The target is a type II toxin-antitoxin system RelE/ParE family toxin from Alphaproteobacteria.

Target sequence: MAFIDFIARNPMSGDEIPGTGGLRKLRWGVDGKGKRGGARVIYYYYDSAAPIYLLTVYGKSEKADMTPDERKAMSALVTVLKQHIRKKRSKP

Starting nanobody, numbered sequentially along the chain: QVQLQESGGGLVQPGGSLRLSCAASGTIIRRSAMGWYRQAPGKERELVASILSSGPENYAESVEGRFTISRDNVKNTLYLQMNSLKPEDTAMYYCRDIYRGSWGQGTQVTVSS

The two are predicted to dock like this:
């Protein structure tokens, strides 16, 4: 799968979303449509030892910028993800 | 237009179980960050459980081990299995498409002896 391979090799290629604690947005072309007809992926990259987490995928014209409430909710998910990653790395 | 419809709430005794459902249209649950929230009288709405497109599932400490979030991608439906229910779980429960900011209308869960 081209997207999964691309993001694994280029985890910082998406634009950081301000105020979210590190979420990134990447535009991805879909089957001959190029970036203009493709999808957008919201993902989180912590470091090379953690998997890349895909939060949501949406179409190009589905969503304008996040509202303050949406940004707060998405930032809360990042906090939970960071805790999840740290717990996985902690020794019993 | 995202539309979310919760169901499965009701009155149950302490220690009982309920399974909430959230049928969705206008969004694909498998591709969305989804959450269950609850709001008890006089309190703010709080996140109870969430699931991301690629995982993982996450839970509030107060429900961890008792509640399970899941989804049926064929039916495009989000679930919350609630076991070992306590009076403190009494609330209106809401399904949310977190990124898109959409909410359902809610389903009431009442845990009372």
């Amino acid at each position: 799968m081209a997207f999964i391979d691309f993001i694994a090799r280029n985890p910082m290629s998406g634009d950081e979303i301000p105020g979210t604690g590190g979420l990134r947005k990447l535009r991805w072309g879909v089957d001959g449509k190029g970036k203009r007809g493709g999808a957008r992926v919201i993902y989180y990259y912590y470091d090379s030892a953690a998997p890349i987490y895909l939060l949501t995928v949406y179409g190009k014209s589905e969503k304008a910028d996040m509202t303050p409430d949406e940004r707060k909710a998405m930032s809360a998910l990042v906090t939970v993800l960071k805790q999840h990653i740290r717990k996985k790395r902690s020794k019993p | 237009q995202v539309q979310l419809q919760e169901s499965g709430g009701g009155l149950v005794q302490p220690g009982g179980s309920l399974r909430l459902s959230c049928a969705a249209s206008g969004t694909i649950i498998r591709r969305s960050a989804m959450g269950w929230y609850r709001q008890a009288p006089g309190k703010e709405r709080e996140l109870v459980a969430s699931i991301l497109s690629s995982g993982p599932e996450n839970y509030a400490e107060s429900v961890e081990g008792r509640f399970t979030i899941s989804r049926d991608n064929v039916k495009n439906t989000l679930y919350l299995q609630m076991n070992s229910l306590k009076p403190e779980d009494t609330a209106m429960y809401y399904c949310r498409d977190i990124y898109r900011g959409s909410w359902g209308q809610g389903t009431q869960v009442t845990v009372s002896s």

All structures and binding outcomes here are predicted from modeled complexes, not measured.

## Design 1: Tyr99

What does Y99L do to the predicted strength of the complex? It weakens it greatly compared with the parent sequence, the best design so far. The binder's Tyr99, in CDR3, nestles among target Ile42, Thr56, Tyr58, Lys63, Met66 and Met74 and hydrogen-bonds to Tyr58. With leucine, no reliable binding arrangement emerges, suggesting that this pocket prefers a flat ring.

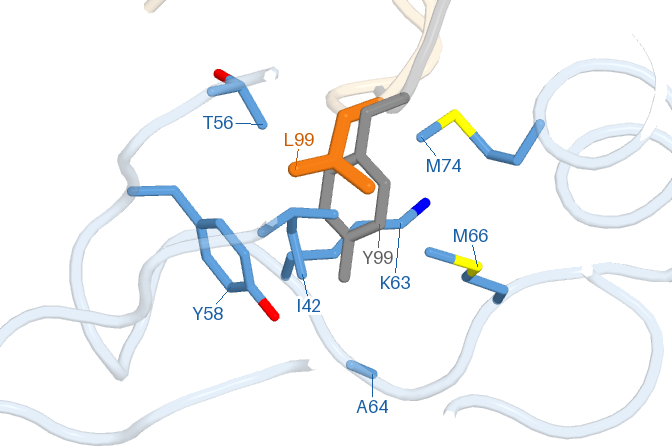
Y99L with target Ile42, Tyr58, Met66 and Met74, showing the old side chain in gray, the new in orange and the target in blue. These views use one predicted model apiece and draw its polar contacts as dashes; the text follows the consensus of the predictions, so the two can differ.

## Design 2: Ser53 and Ser54

Is predicted binding preserved with S53R and S54N? No, it is much reduced. Both CDR2 serines make backbone hydrogen bonds to the target strand carrying Leu54 and Leu55. The variant cannot be placed with confidence. Larger side chains may crowd this pairing, though neither swap is isolated.

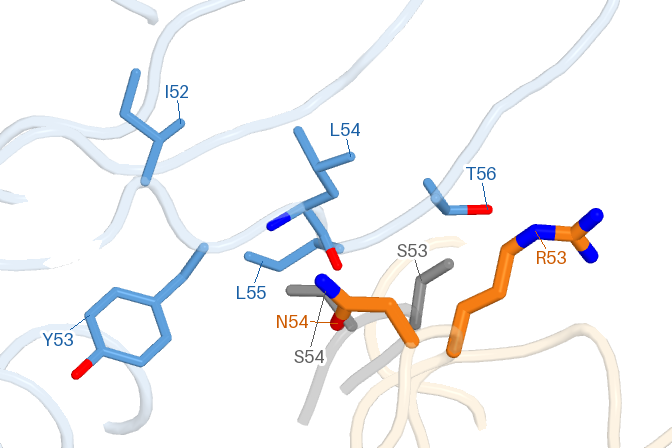
S53R and S54N with target Tyr53, Leu54 and Leu55.

## Design 3: Leu52, Gly55 and Arg96

Do L52F, G55N and R96K make the modeled association less stable? Yes, far less. In the parent, binder Leu52 rests against target Leu55 and Leu81, Gly55 grazes target Tyr53, and Arg96 forms a salt bridge with target Asp69. The variant's placement is too uncertain to show which change matters.

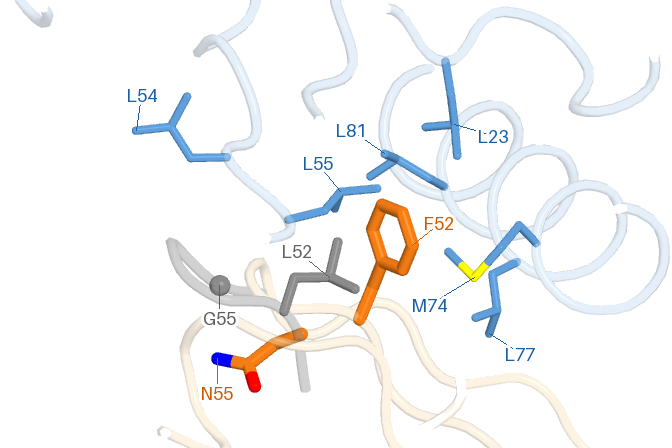
L52F and G55N with target Leu55, Leu77 and Leu81.

## Design 4: Tyr99

What does Y99H do to the predicted strength of the complex? It strengthens it, and this becomes the parent sequence. Histidine keeps tyrosine's pocket contacts but gives up the hydrogen bond to target Tyr58, so that bond appears dispensable. Given the leucine result, an aromatic ring probably matters more. The contacts do not explain why histidine outdoes tyrosine.

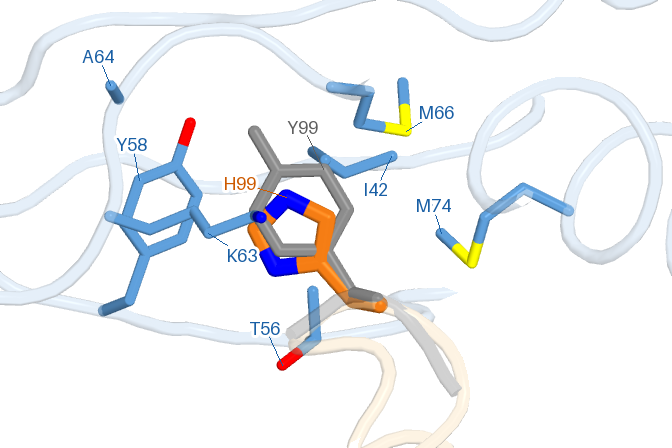
Y99H with target Ile42, Tyr58, Met66 and Met74.

## Design 5: Ser54 and Arg96

Is predicted binding preserved with S54Y and R96L? No, it falls sharply. Binder Tyr54 reaches target Ile4 but loses one of serine's hydrogen bonds to target Leu54. Binder Leu96 cannot form the Asp69 salt bridge and only brushes target Ala73. Despite gains elsewhere, CDR2 also lets go of Leu81 and His84 on the target helix, and these losses may dominate.

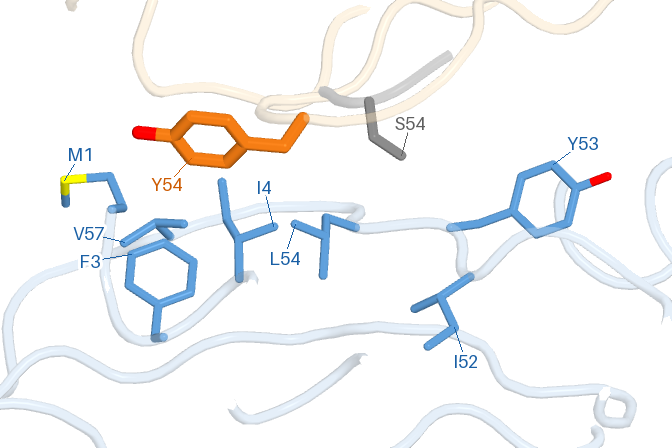
S54Y with target Ile4, Tyr53 and Leu54.

## Design 6: Arg31, Gly55 and Arg100

Do R31D, G55D and R100Y make the modeled association less stable? Yes, much less, and no dependable pose appears. Binder Arg31, in CDR1, normally bonds through its backbone to target Thr56 and Val57, while Arg100 bonds to Val57 and pairs with Glu62. Removing two positive charges and adding two negative ones may be unfavorable near that glutamate.

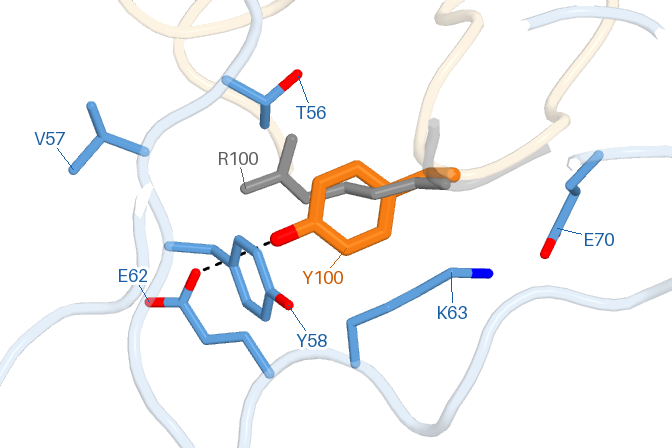
R100Y with target Val57, Glu62 and Lys63.

## Design 7: Arg31, Ala33 and Ser53

What do R31T, A33L and S53A do to the predicted strength of the complex? They weaken it. Binder Thr31 and Ala53 keep their backbone bonds. Leu33 trades alanine's backbone bond with target Leu55 for side-chain contact with Leu55, Met74 and Leu77. Meanwhile, binder Ile98 loses target Ala73 and Met74, and Pro56 loses target His84, so the added bulk may displace neighbors.

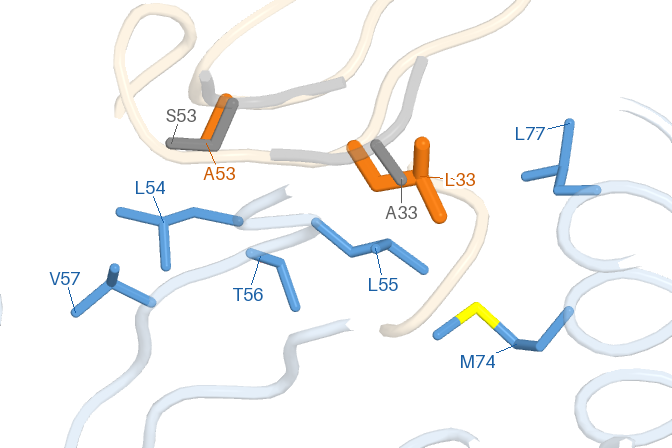
S53A and A33L with target Leu55, Met74 and Leu77.

## Design 8: Ala33

Is predicted binding preserved with A33L alone? No, it is greatly reduced. Leucine again reaches the hydrophobic patch at the cost of the backbone bond to target Leu55. Binder Pro56 loses target Leu81 and His84, and Ile98 loses target Ala73. In this parent, filling the patch seems to loosen the hold on the helix.

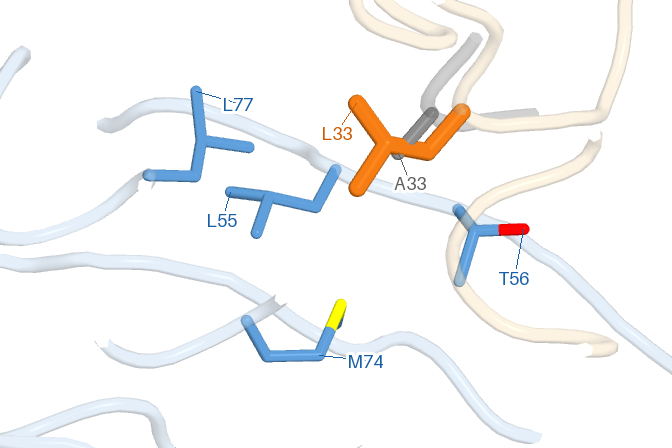
A33L with target Leu55, Met74 and Leu77.

## Design 9: Gly55 and Ile98

Do G55I and I98W make the modeled association less stable? Yes, by a wide margin, leaving the binder's position uncertain. Binder Ile98 lies against target Ala73, Met74 and Leu77, where tryptophan may be too large. Alternatively, the CDR2 turn may need the flexibility of Gly55, which only skims target Tyr53.

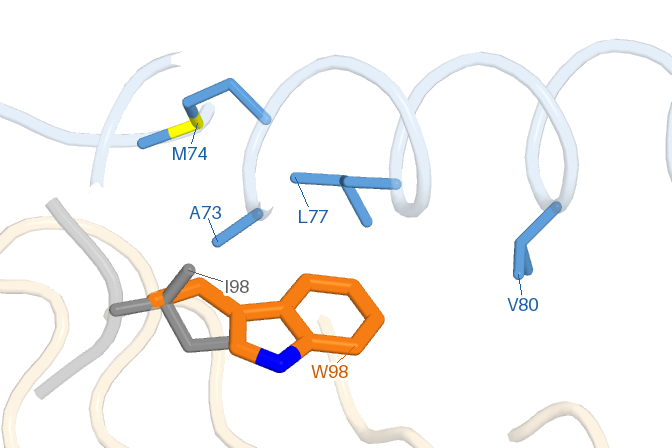
I98W with target Ala73, Met74 and Leu77.

## Design 10: Gly101

What does G101Q do to the predicted strength of the complex? It weakens it severely, with no convincing arrangement found. Binder Gly101 has only marginal contact with target Glu70, which cannot explain the loss. Glycine may permit a CDR3 backbone shape that positions His99.

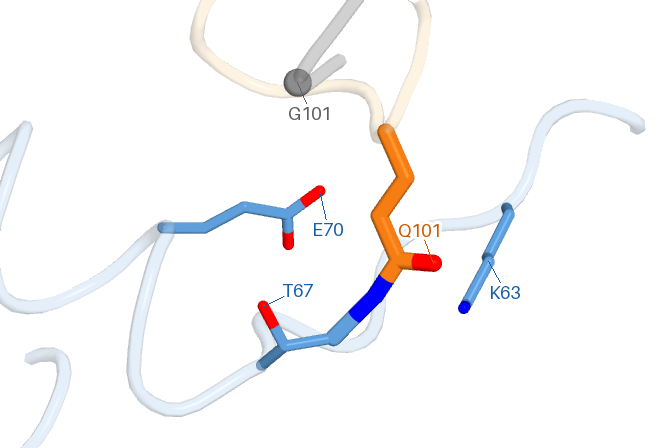
G101Q with target Lys63, Thr67 and Glu70.

## Design 11: Arg31, Ser32 and Ser53

Is predicted binding preserved with R31T, S32T and S53Q? No, it drops steeply. Binder Thr31 retains its backbone bonds, Thr32 gains a hydrogen bond to target Thr56, and Gln53 extends its reach to target Leu55 and Val57. Binder Arg100 loses its bond to Val57, but these contacts hardly account for so large a decline.

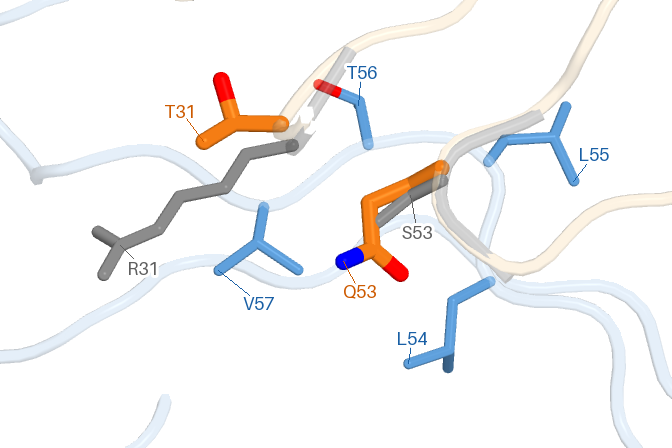
S53Q and R31T with target Leu54, Leu55, Thr56 and Val57.

## Design 12: Leu52, Ser53 and Gly101

Do L52R, S53R and G101K make the modeled association less stable? Yes, far less, and the variant cannot be reliably positioned. Two arginines replace binder residues facing target Leu54, Leu55 and Leu81, a poor setting for charge. Losing the CDR3 glycine could also contribute.

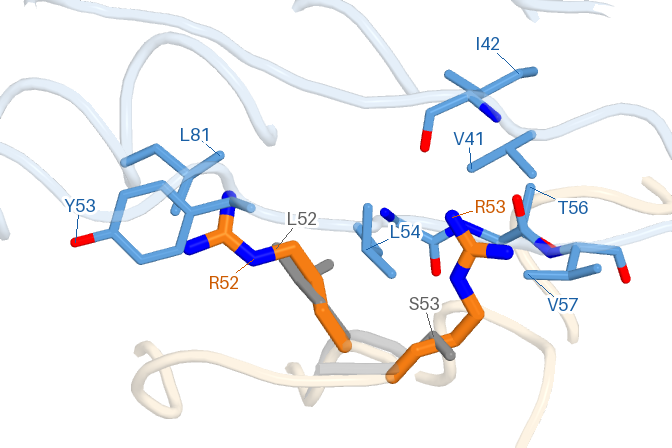
L52R and S53R, overlaid on the earlier design's pose, with target Leu54, Leu55 and Leu81.

## Design 13: Pro56 and Asn58

What do P56T and N58L do to the predicted strength of the complex? They strengthen it, and both enter the parent sequence. Binder Thr56 keeps proline's contacts with target Tyr53 and His84 but releases Leu81, as does binder Leu52. Where Asn58 touched target Val80, Leu58 covers Leu77, Leu81 and His84. Leucine plausibly suits this largely hydrophobic helix face better, although the swaps are only tested together.

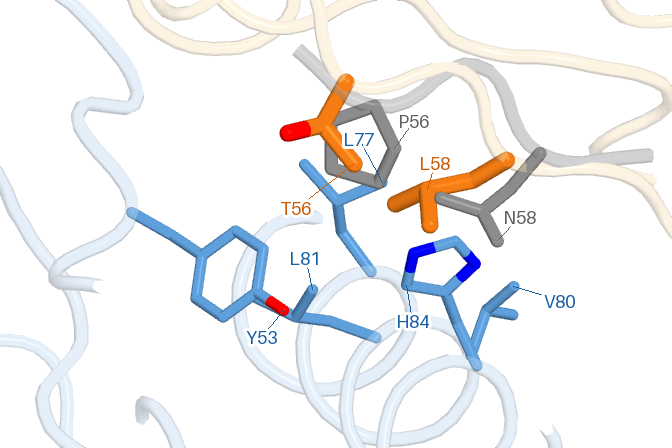
P56T and N58L with target Tyr53, Leu77, Leu81 and His84.

## Design 14: Ser32, Ser54 and Gly101

Is predicted binding preserved with S32G, S54P and G101L? No, it is much reduced. Binder position 32 stays peripheral, and Leu101 gains contact with target Glu70. Pro54, which has no backbone NH to donate, loses serine's pairing with target Leu54. Binder Arg31 and Ser53 also lose backbone bonds, suggesting that the loops peel away from the strand.

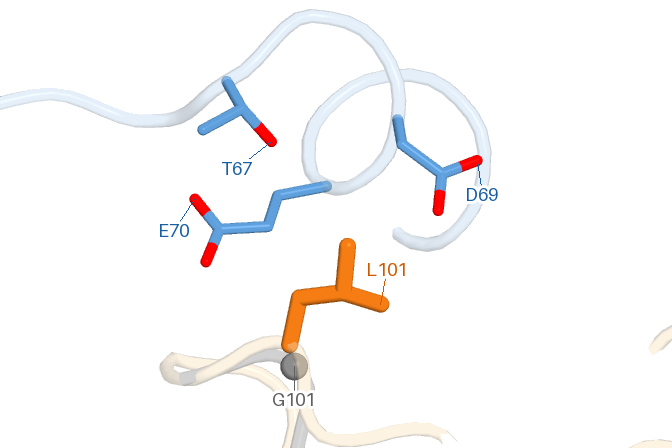
G101L with target Thr67, Asp69 and Glu70.

## Design 15: His99 and Gly101

Do H99S and G101K make the modeled association less stable? Yes, much less. Of the pocket that histidine fills, binder Ser99 touches only target Thr56. Lys101 gains a backbone bond to target Glu70, but binder Arg31 and Ser53 each lose a bond to the strand. An emptied pocket and a lost glycine are both plausible causes.

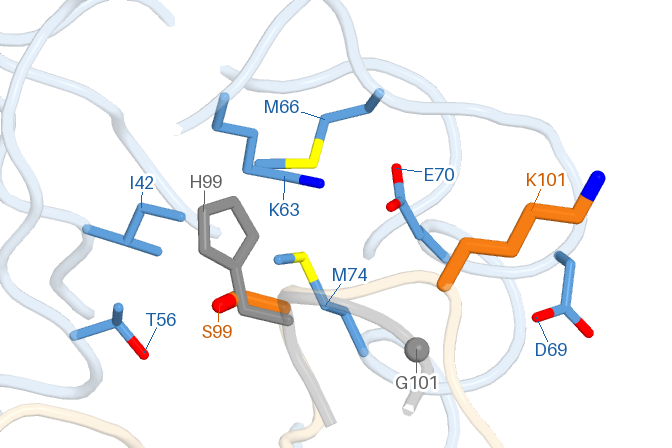
H99S and G101K with target Ile42, Thr56, Met66, Glu70 and Met74.

## Design 16: Ser32, Leu52 and Ile98

What do S32N, L52I and I98V do to the predicted strength of the complex? Nothing notable, so the parent sequence stays. Binder Asn32 remains peripheral, Ile52 adds target Tyr53 and Leu54 to its Leu55 contact, and Val98 keeps isoleucine's helix contacts. Similar aliphatic side chains appear acceptable at both hydrophobic positions.

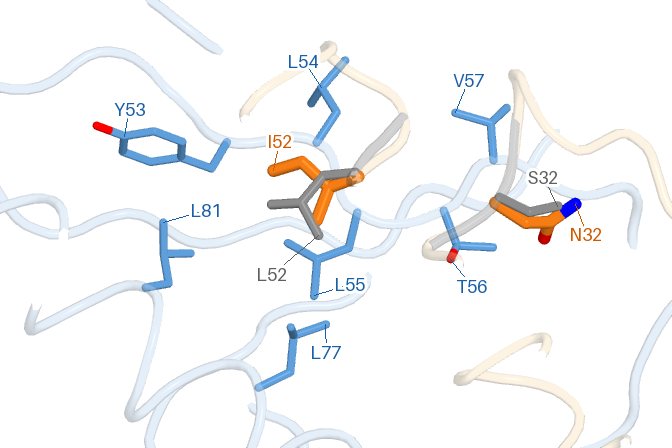
L52I and S32N with target Tyr53, Leu54, Leu55 and Thr56.

## Design 17: Leu52

Is predicted binding preserved with L52R alone? No, it is greatly reduced, and no trustworthy pose emerges. Binder Leu52 sits against target Leu55. Since isoleucine is tolerated here, the likely problem is placing a long, charged side chain on a nonpolar surface.

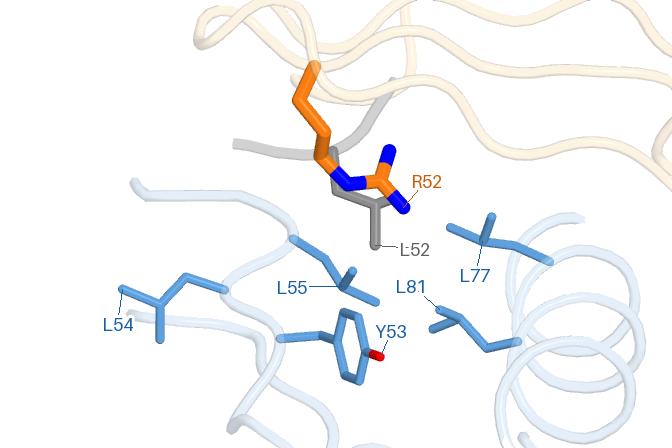
L52R with target Tyr53, Leu55 and Leu81.

## Design 18: Ala33, Ser53 and Ser54

Do A33L, S53A and S54D make the modeled association less stable? No, it becomes more stable, and all three join the parent sequence. Binder Leu33 again exchanges a backbone bond for contact with target Leu55, Met74 and Leu77. Ala53 keeps the strand pairing, and Asp54 adds a hydrogen bond to the backbone of target Leu54.

Unlike in designs 7 and 8, CDR2 keeps its hold on target His84. Binder Thr56 and Leu58, or the new Asp54, may let the complex accommodate Leu33, but no single swap can be credited.

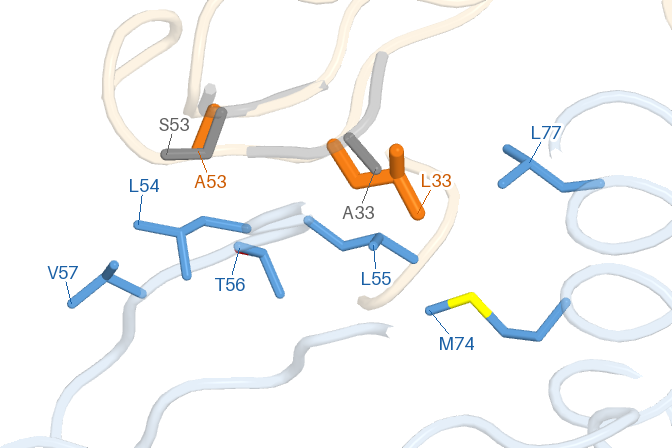
A33L and S53A with target Leu54, Leu55, Met74 and Leu77.

## Design 19: Leu33, Leu52 and Asp54

What do L33A, L52G and D54G do to the predicted strength of the complex? They weaken it greatly. Binder Ala33 regains its backbone bond but loses target Met74 and Leu77. Gly52 hardly reaches the strand, and Gly54 retains only backbone pairing. Binder Thr56 also loses target His84. Trimming these side chains together probably leaves the interface underfilled.

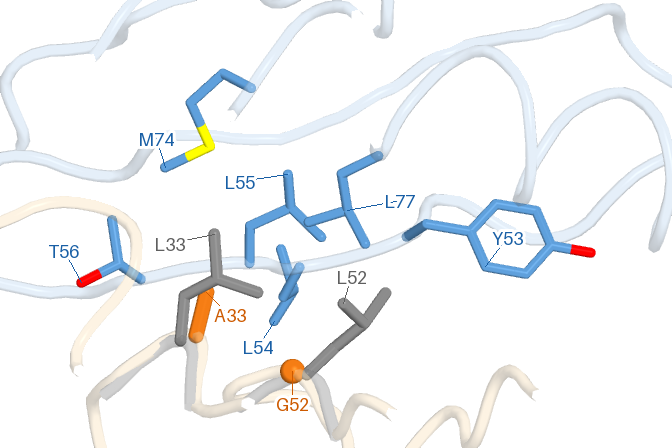
L33A and L52G with target Tyr53, Leu55, Met74 and Leu77.

## What the target wants

Design 18 is best overall, with a confidently modeled interface and far better predicted binding than the start. It carries A33L, S53A, S54D, P56T, N58L and Y99H.

Final sequence: QVQLQESGGGLVQPGGSLRLSCAASGTIIRRSLMGWYRQAPGKERELVASILADGTELYAESVEGRFTISRDNVKNTLYLQMNSLKPEDTAMYYCRDIHRGSWGQGTQVTVSS

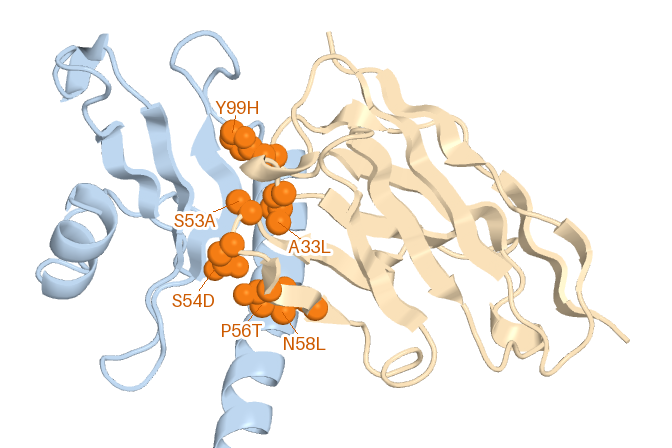
The final complex, with the target pale blue, the binder pale orange and side chains that differ from the start as orange spheres.

The predictions favor backbone pairing between binder positions 31, 53 and 54 and the target strand from Leu54 to Val57. Serine or alanine suits position 53, and serine or aspartate suits 54. Designs with bulky residues at either position, or proline at 54, fare poorly, though always alongside other swaps.

They also favor aliphatic cover for target Leu55, Met74, Leu77 and Leu81: leucine or isoleucine at binder position 52, and leucine at 58 paired with threonine at 56. Leucine at 33 appears in the best design but is harmful alone in an earlier parent, so it depends on its surroundings. Isoleucine or valine is tolerated at 98.

Binder position 99 prefers an aromatic ring, with histidine the best tried, in the pocket around target Ile42, Tyr58 and Met66. In the final model, binder Arg31 and Arg100 form salt bridges with target Glu62, while framework Leu47 and Glu64 meet target Leu77 and Lys87.

The clearest changes to avoid are arginine at binder position 52, leucine at 99 and glutamine at 101. Keeping both Gly55 and Gly101 is prudent, since every design replacing either is predicted to bind far more weakly.